Scientist: The target is a phage head-tail adapter protein from Lactobacillaceae: MKTTYKRPTTSSGDLRTPIAFYRMTENEGIEPGEMLTEPLFECLSQAYAPSNKDNAILETHGVKRGVTVKIRDTRGGFFPKNNDGAVIDDYRYQNVHGENIVWNVVDVRPDFEDDRFIVVVLGESE

The starting antibody Fv, with its heavy (H:) and light (L:) chains each numbered sequentially, is: VH: QITLKESGPTLVKPTQTLTLTCTVSGFSLKDDIVHWIRQPPGKALEWLGVIFFAGRKSYNAAFMSRLTITKDNSKNQVVLTMNNMDPVDTATYYCARLDTKTETIAYWGQGTLVTVSS VL: DIQMTQSPSSLSASVGDRVTITCKASQDIDDFLAWYQQKPGKAPKLLIYDADSLHTGVPDRFSGSGYGTDFTFTISSLQPEDIATYFCQQYLNMKATFGQGTKLEIK

Here is the predicted structure of the unmutated complex.
């Protein structure tokens, strides 16, 4: 794989949005800026609008707003789990009060186009 | 041209608070990630912390009780504040920018030596 | 926390020698590994990223290899200007962790 597979340069450049994942002490969600402790894992991500499949998953969970992120697969380090919390460090992902939105992990799957990445579907917890 | 420059006092007395300013140019601070890293004389680099695009911070656990990183995007400045300085904190302090293309800390300031002594 | 253990701590070699430095991560970091060169009184300079990719402008006598936990940095033919301290650094997460460095001297 490494000698015949060339790492996409655009994939590396596309992971520009910081994200932090948190273990929730309560499963009902977190208020923005509250109940957050030291993150489980922090990395760069590519954030984008949910696909039709992702929107269907979000609707099944009763979630109005979502975002999909792509991150590197750590291969035994950190793996996001359903109901983990997430904070995206970008002004576009803040609430009307300027606070970071706390997202919940709704689904995690491999990136079928590039197996070095995983795709994480996030739903807004508020 | 991307540049970072550390400025502040070069001599601090024990127990005092150190404040260092990183002035950046050639990029917009609101779109970039800045790390603070120090190096005691003759020793390894020690990561202190990072401030992200929207102002969220992450700190080295060993320093988090006395370390604060803030930024002012309008002034292109990142500020490091470290309370209760001790002679063991004598080091060259660097600010550095993460390059999102390589995901590495590719752009470093020249560093400023801070000596902590009576 | 991810710890990076670098060896040797110092190394002396002759011009033209092949020099090898190793770095071991306390956990699997895939290929999220960089190598830096630091000359006295100067900030570190990035040489290699993604374990084996040369940064722009870096001479091709420098190379890196490895995946997972064990990484190697090589200078194929040592030059006088290569006197420096060399560091590995992991960036799997945003909490950059550096190896303790290898001081390289010319005999």
């Amino acid at each position: 794989m490494k000698t015949t597979y060339k790492r996409p340069t655009t994939s590396s450049g596309d992971l520009r949005t910081p994200i932090a994942f948190y273990r929730m002490t309560e499963n009902e969600g977190i208020e923005p800026g509250e109940m957050l402790t030291e993150p489980l894992f922090e990395c760069l991500s590519q954030a984008y609008a949910p696909s039709n499949k992702d929107n269907a998953i979000l609707e099944t969970h009763g979630v109005k707003r979502g975002v999909t992120v792509k991150i590197r697969d750590t291969r035994g380090g950190f793996f996001p789990k359903n109901n983990d919390g997430a904070v995206i460090d970008d002004y576009r992902y803040q609430n009307v009060h300027g606070e970071n939105i706390v997202w919940n992990v709704v689904d995690v799957r491999p990136d079928f186009e590039d197996d070095r990445f995983i795709v994480v579907v996030l739903g807004e917890s508020e | 041209q991307i540049t970072l420059k550390e400025s502040g006092p070069t001599l601090v007395k024990p127990t005092q608070t150190l404040t260092l300013t990183c002035t950046v140019s050639g990029f917009s601070l609101k779109d970039d990630i800045v790390h603070w890293i120090r190096q005691p004389p003759g020793k390894a680099l020690e990561w202190l912390g990072v401030i992200f695009f929207a102002g969220r911070k992450s700190y080295n656990a060993a320093f988090m009780s006395r370390l604060t990183i803030t930024k002012d995007n309008s002034k292109n400045q990142v500020v490091l504040t470290m309370n209760n300085m001790d002679p063991v904190d004598t080091a060259t302090y660097y600010c550095a920018r993460l390059d999102t293309k390589t995901e590495t800390i590719a752009y470093w300031g020249q560093g400023t030596l801070v000596t902590v002594s009576s | 926390d991810i710890q990076m253990t670098q060896s040797p701590s110092s190394l002396s070699a002759s011009v033209g020698d092949r020099v090898t430095i190793t770095c071991k991560a306390s956990q699997d970091i895939d290929d999220f590994l960089a190598w830096y060169q630091q000359k006295p009184g100067k900030a570190p300079k990035l040489l290699i990223y993604d374990a084996d990719s040369l940064h722009t402008g870096v001479p091709d006598r420098f190379s890196g290899s490895g995946y997972g936990t064990d990484f190697t940095f090589t200078i194929s033919s040592l030059q006088p200007e290569d006197i420096a301290t060399y560091f590995c650094q992991q960036y799997l997460n945003m909490k950059a962790t550096f190896g303790q460095g290898t001081k390289l001297e010319i005999k």

All structures and outcomes here are computer predictions, with nothing measured in a lab.

What happens with L:D52→W and L:M94→N?

Colleague: L:D52 in CDR-L2 has no stable target contact, while L:M94 in CDR-L3 lies against target E42, C43 and L44, sharing a backbone hydrogen bond with E42. Predicted binding is greatly reduced, so the parent sequence stays. The complex is too uncertain to show new contacts. Losing methionine's packing is a plausible cause, but the tryptophan could also matter.

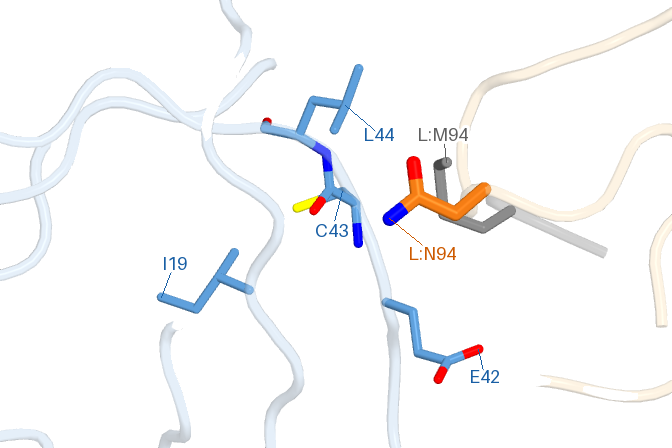
L:M94→N beside target I19, E42, C43 and L44, with the old side chain gray, the new one orange and target residues blue. Each close-up shows one of several predicted models, with close polar atoms joined by dashes; the text follows the consensus of the predictions, so the two can differ.

Scientist: What about H:F53→K in CDR-H2?

Colleague: The phenylalanine rests on target P18, and its backbone hydrogen-bonds to D89. Predicted binding is essentially unchanged, and the mutation is not kept. Lysine retains both contacts and bonds to the target's R16 backbone, while L:Y67 meets target M1. These gains may only offset the lost ring.

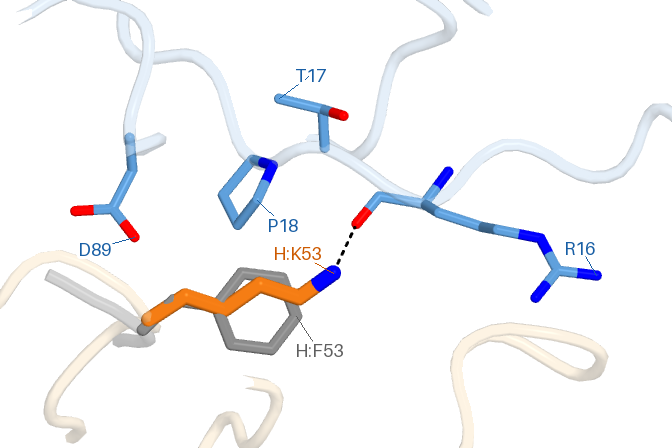
H:F53→K with target R16, T17, P18 and D89.

Scientist: And L:D28→G together with L:K95→H?

Colleague: L:D28 in CDR-L1 grazes target T74 and R75, and L:K95 in CDR-L3 just reaches E42. The pair reduces predicted binding and is dropped. Histidine hydrogen-bonds to E42, glycine stays near T74, and H:M64 meets target E38. The contacts don't explain the decline.

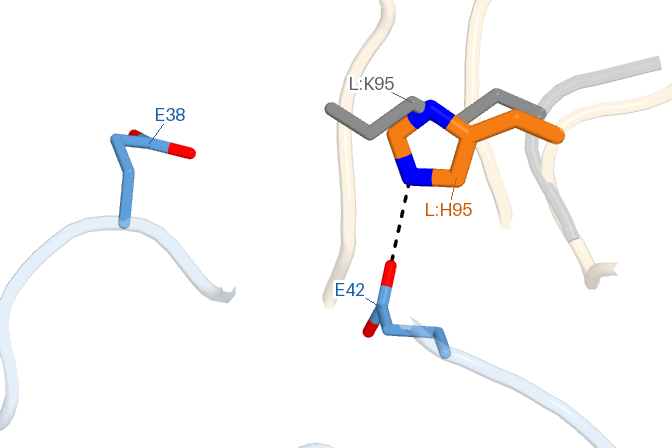
L:K95→H with target E38 and E42.

Scientist: How does H:K101→Y fare in CDR-H3?

Colleague: The lysine only skims target S12 and G13. This candidate leaves predicted binding about the same, so the parent sequence stands. Tyrosine settles against G13, apparently too peripheral a contact to matter.

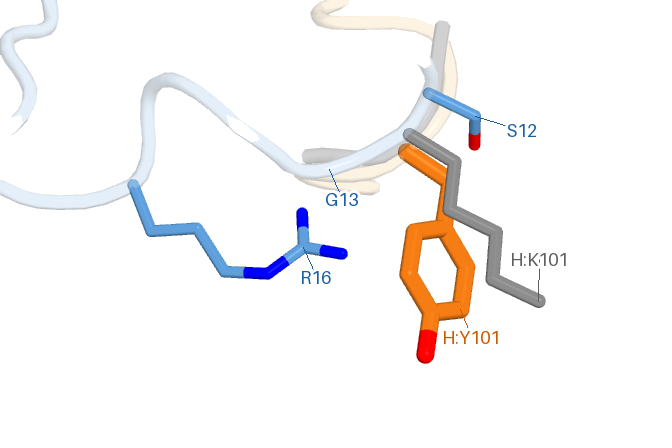
H:K101→Y with target S12, G13 and R16.

Scientist: Suppose H:K101→A comes with H:R56→N?

Colleague: Besides that lightly engaged lysine, this replaces a CDR-H2 arginine that forms a salt bridge with target E42. Predicted binding holds level, and neither mutation is retained. Alanine makes no lasting contact, while asparagine lies against target D89 and hydrogen-bonds to it and N100, perhaps compensating for the bridge.

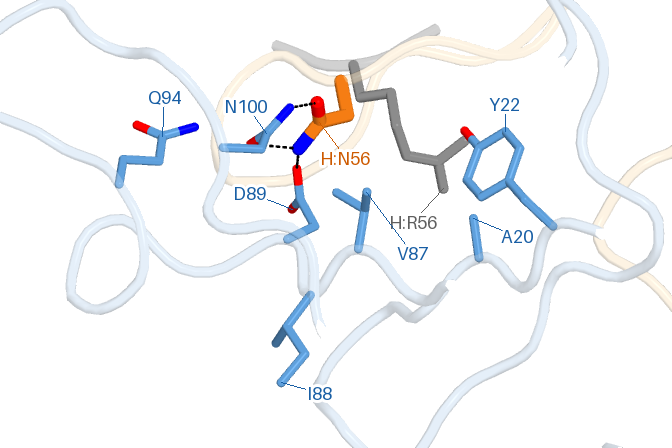
H:R56→N with target residues including Y22, D89 and N100.

Scientist: What does H:R56→Y do alone?

Colleague: It removes the same bridge to target E42. Again predicted binding is about unchanged, and the parent sequence stays. Tyrosine contacts target A20 and D89 and hydrogen-bonds to Y22, E42 and, through its backbone, D89. L:D30 loses its bridge to target R72. A positive charge at H:56 seems replaceable by other polar contacts.

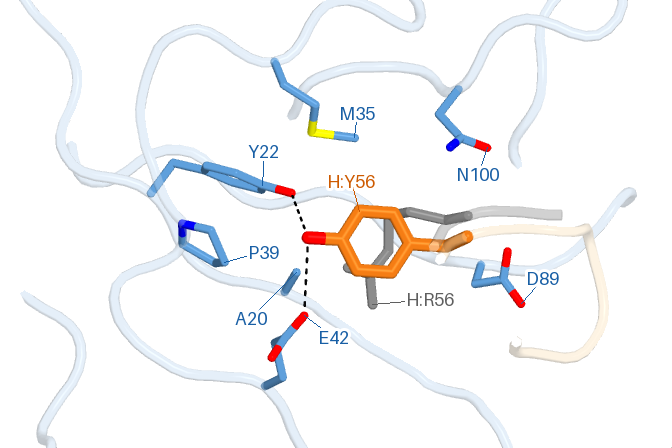
H:R56→Y with target residues including A20, Y22, E42 and D89.

Scientist: And H:K30→N in CDR-H1?

Colleague: That lysine has no consistent partner on the target. There is no real change in predicted binding, so lysine remains. Asparagine finds no partner either. The backbone bonds from H:F53 and H:A54 to target D89 disappear, which suggests they are not decisive here.

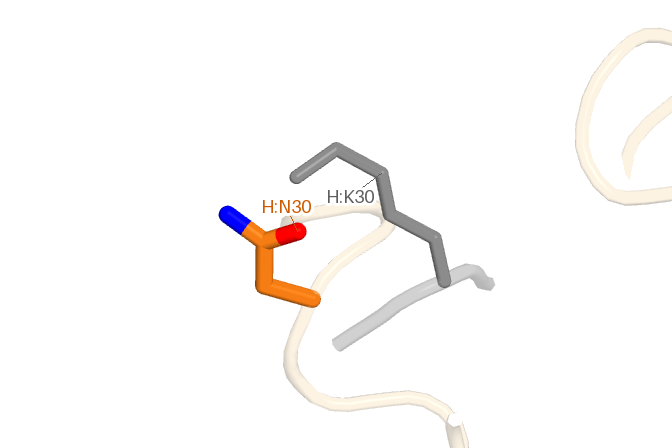
H:K30→N, with the old binder overlaid on the new pose and no target residue near enough to draw.

Scientist: What comes of H:T100→F in CDR-H3?

Colleague: The threonine sits against target R16. Predicted binding is improved, and this candidate becomes the parent sequence. Phenylalanine spans both R16 and L44, so the larger ring probably buries more nonpolar surface. H:R56 also gains packing and a salt bridge with target D89, while H:F53 and H:A54 lose their backbone bonds to it.

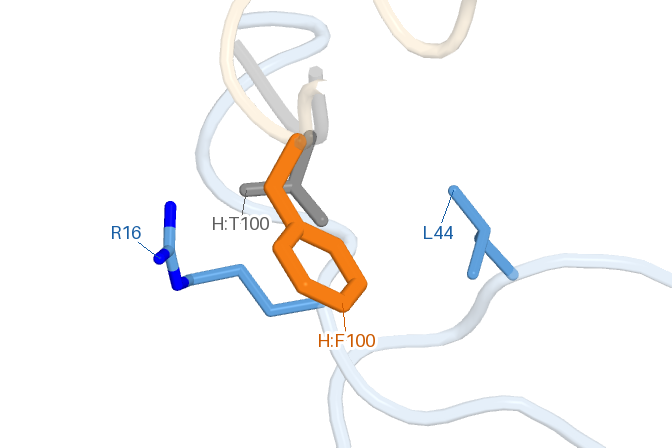
H:T100→F with target R16 and L44.

Scientist: From there, what about H:A54→T with H:F100→Y?

Colleague: H:A54 in CDR-H2 touches target D89 and D90, and H:F100 covers R16 and L44. Together the mutations improve predicted binding, and both carry forward. Tyrosine keeps the ring's contacts. Threonine hydrogen-bonds to target D89 and N100 and extends the packing to Y91. Its backbone and that of H:F53 bond to D89 again, though L:K95 loses a bridge to target E42. A small hydroxyl side chain plausibly suits this polar loop, but neither mutation is tested alone.

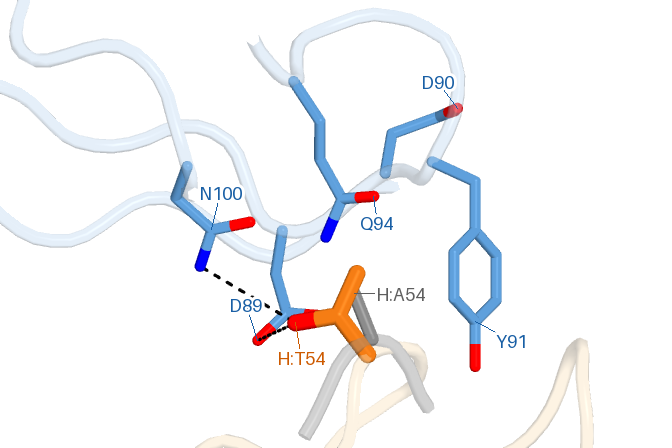
H:A54→T with target D89, D90, Y91, Q94 and N100.

Scientist: How about H:Y100→Q plus L:D30→E?

Colleague: The tyrosine lies across target R16 and L44, and L:D30 in CDR-L1 now only brushes D73, T74 and R75. Predicted binding falls sharply, so both mutations are discarded. Glutamate bridges to target R72 and bonds to the T74 backbone, but glutamine hardly reaches G13, L15 and R16. L:L92 loses contact with T74, and L:M94 its backbone bond to E42. The missing ring may be responsible, though the effects can't be separated.

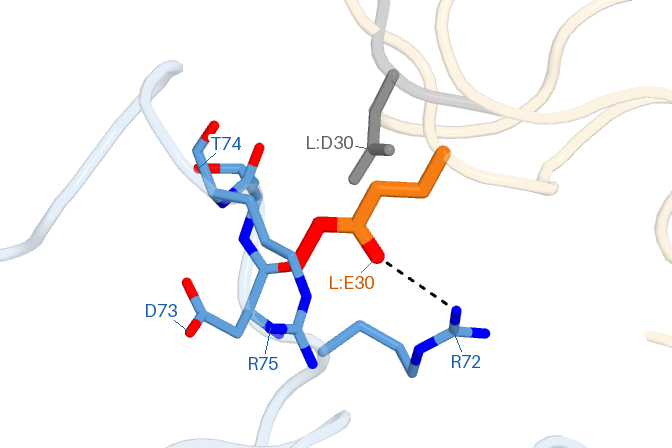
L:D30→E with target R72, D73, T74 and R75.

Scientist: What is the effect of L:N93→V in CDR-L3?

Colleague: The asparagine leans on target F41. Predicted binding is strongly reduced, and the parent sequence is kept. Valine still touches F41, but H:I33 loses target P18, and H:F53 loses its packing and backbone bond with D89. A beta-branched residue might alter the loop and shift the whole Fv; the local contact offers no explanation.

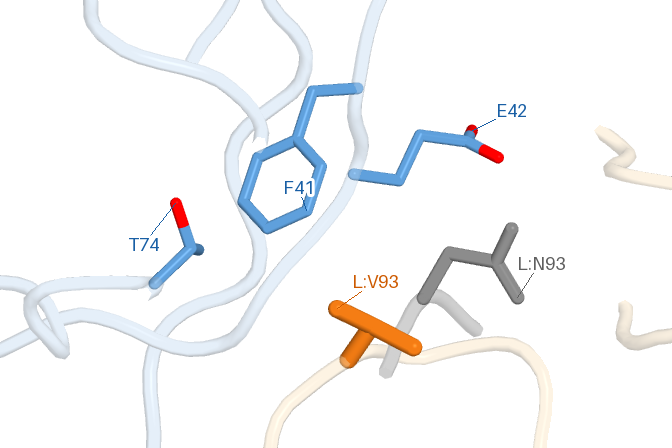
L:N93→V with target F41, E42 and T74.

Scientist: And the candidate with H:K30→Y and H:T54→R?

Colleague: H:K30 now has a glancing contact with target Y91. H:T54 nestles against D89, D90 and Y91 and hydrogen-bonds to D89 and N100. With predicted binding reduced, this candidate is set aside. Tyrosine makes no stable contact, arginine keeps only Y91, and H:F53 loses its backbone bond to Y91. Despite the nearby acids, arginine may be too long to reproduce threonine's bonds, though the tyrosine could contribute.

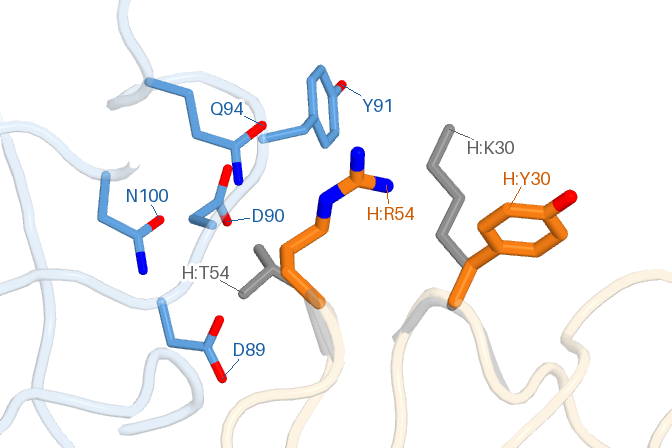
H:T54→R and H:K30→Y with target D89, D90, Y91, Q94 and N100.

Scientist: What if H:F53→Y is paired with L:L92→F?

Colleague: H:F53 contacts target P18 and D89, with backbone bonds to D89 and Y91, and L:L92 in CDR-L3 touches T74. Predicted binding improves, making this the parent sequence. Tyrosine keeps the ring's contacts, adds packing against target R16 and hydrogen-bonds to its backbone. L:F92 reaches target F41 and G77 as well as T74, while L:M94 loses its backbone bond to E42. Either ring could account for the gain, since each extends an existing contact.

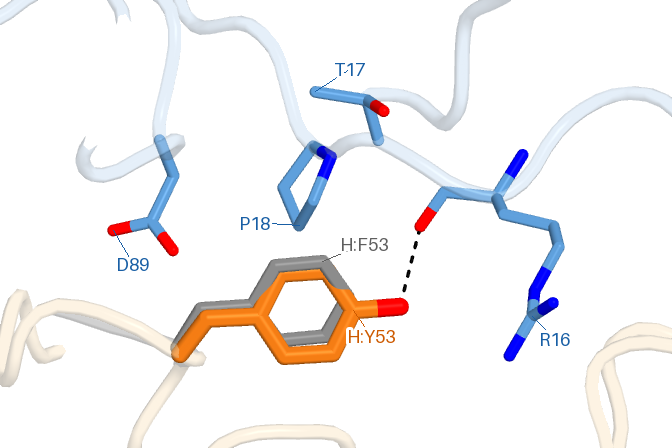
H:F53→Y with target R16, T17, P18 and D89.

Scientist: What does L:M94→I give?

Colleague: The methionine still runs along target E42, C43 and L44. The result is a large reduction in predicted binding, so methionine stays. Isoleucine touches E42 and C43 and restores the backbone bond, but misses L44. Elsewhere H:E103 gains a bridge to target R72, and framework H:N73 loses a hydrogen bond to target Y91. Methionine's flexible reach probably matters more than hydrophobicity alone.

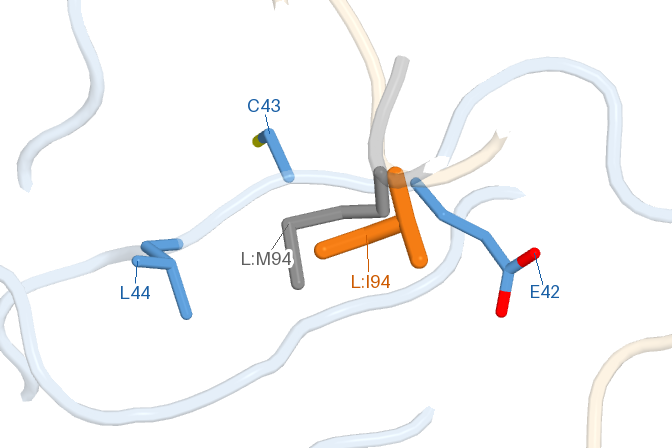
L:M94→I with target E42, C43 and L44.

Scientist: And H:K101→Y, this time with L:F32→D?

Colleague: H:K101 remains at the fringe of target S12 and G13, while L:F32 in CDR-L1 lies against R72. Predicted binding is reduced, and neither mutation is adopted. Tyrosine grazes S12, aspartate forms a salt bridge with R72, and L:K95 gains one with target E38. Since H:K101→Y is neutral in an earlier parent sequence, the likelier cause is L:F32→D. An exposed charge pair may not replace a ring's packing against arginine.

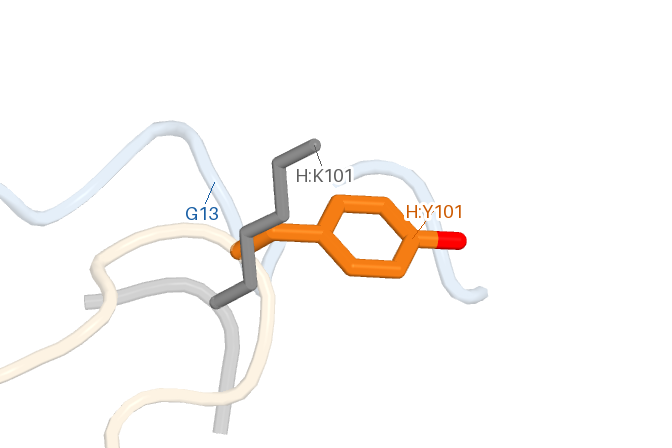
H:K101→Y with target G13.

Scientist: What happens with H:Y100→G?

Colleague: In this parent sequence the tyrosine rests on target R16. The mutation reduces predicted binding and is not kept. Glycine makes a backbone hydrogen bond to R16, and L:Y67 bonds to target R75. These apparently don't make up for the ring, and glycine may also loosen the loop.

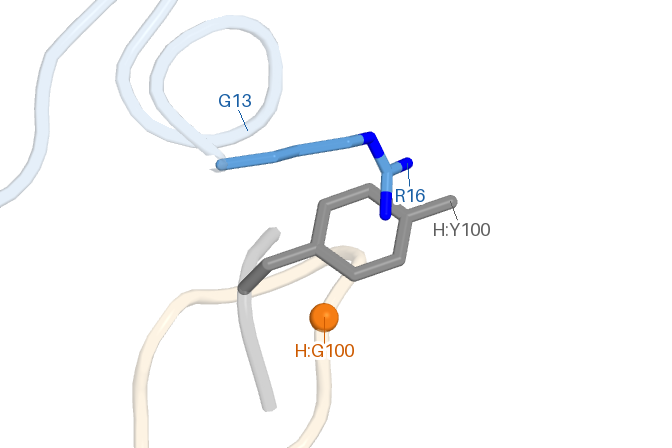
H:Y100→G with target G13 and R16.

Scientist: Which candidate is best overall?

Colleague: The one carrying H:F53→Y, H:A54→T, H:T100→Y and L:L92→F: VH: QITLKESGPTLVKPTQTLTLTCTVSGFSLKDDIVHWIRQPPGKALEWLGVIFYTGRKSYNAAFMSRLTITKDNSKNQVVLTMNNMDPVDTATYYCARLDYKTETIAYWGQGTLVTVSS VL: DIQMTQSPSSLSASVGDRVTITCKASQDIDDFLAWYQQKPGKAPKLLIYDADSLHTGVPDRFSGSGYGTDFTFTISSLQPEDIATYFCQQYFNMKATFGQGTKLEIK

Its predicted binding is greatly improved over the start, and its interface is modelled with moderate confidence.

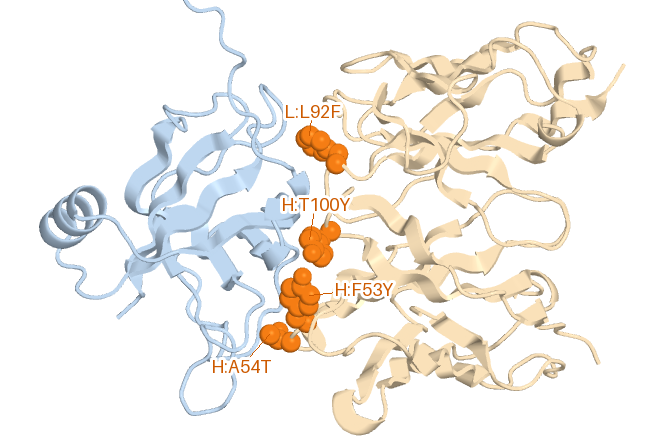
The whole final complex, with the target pale blue, the binder pale orange and side chains that differ from the start as orange spheres.

Scientist: So what does this target want from a binder?

Colleague: On the heavy chain, the predictions favor an aromatic ring at H:100 against target R16, the only gain traced to a single mutation. Around target P18 and the D89 to Y91 loop, they favor tyrosine at H:53 and a small hydrogen-bonding threonine at H:54, supported by H:I33 and H:F52. On the light chain, they favor phenylalanine at L:92, asparagine at L:93 and a long, flexible methionine at L:94 along target F41 to L44. Target R72 is met by a ring at L:32 and the charge of L:D31. The preferences at H:53, H:54, L:32 and L:92 rest on paired mutations, while H:56 and H:101 appear tolerant.

The predictions argue against beta-branched replacements at L:93 and L:94, removing the ring at H:100, and probably a long arginine at H:54. They also disfavor trading packing for an extra salt bridge or hydrogen bond: the candidates with improved predicted binding keep their aromatic contacts and add to them.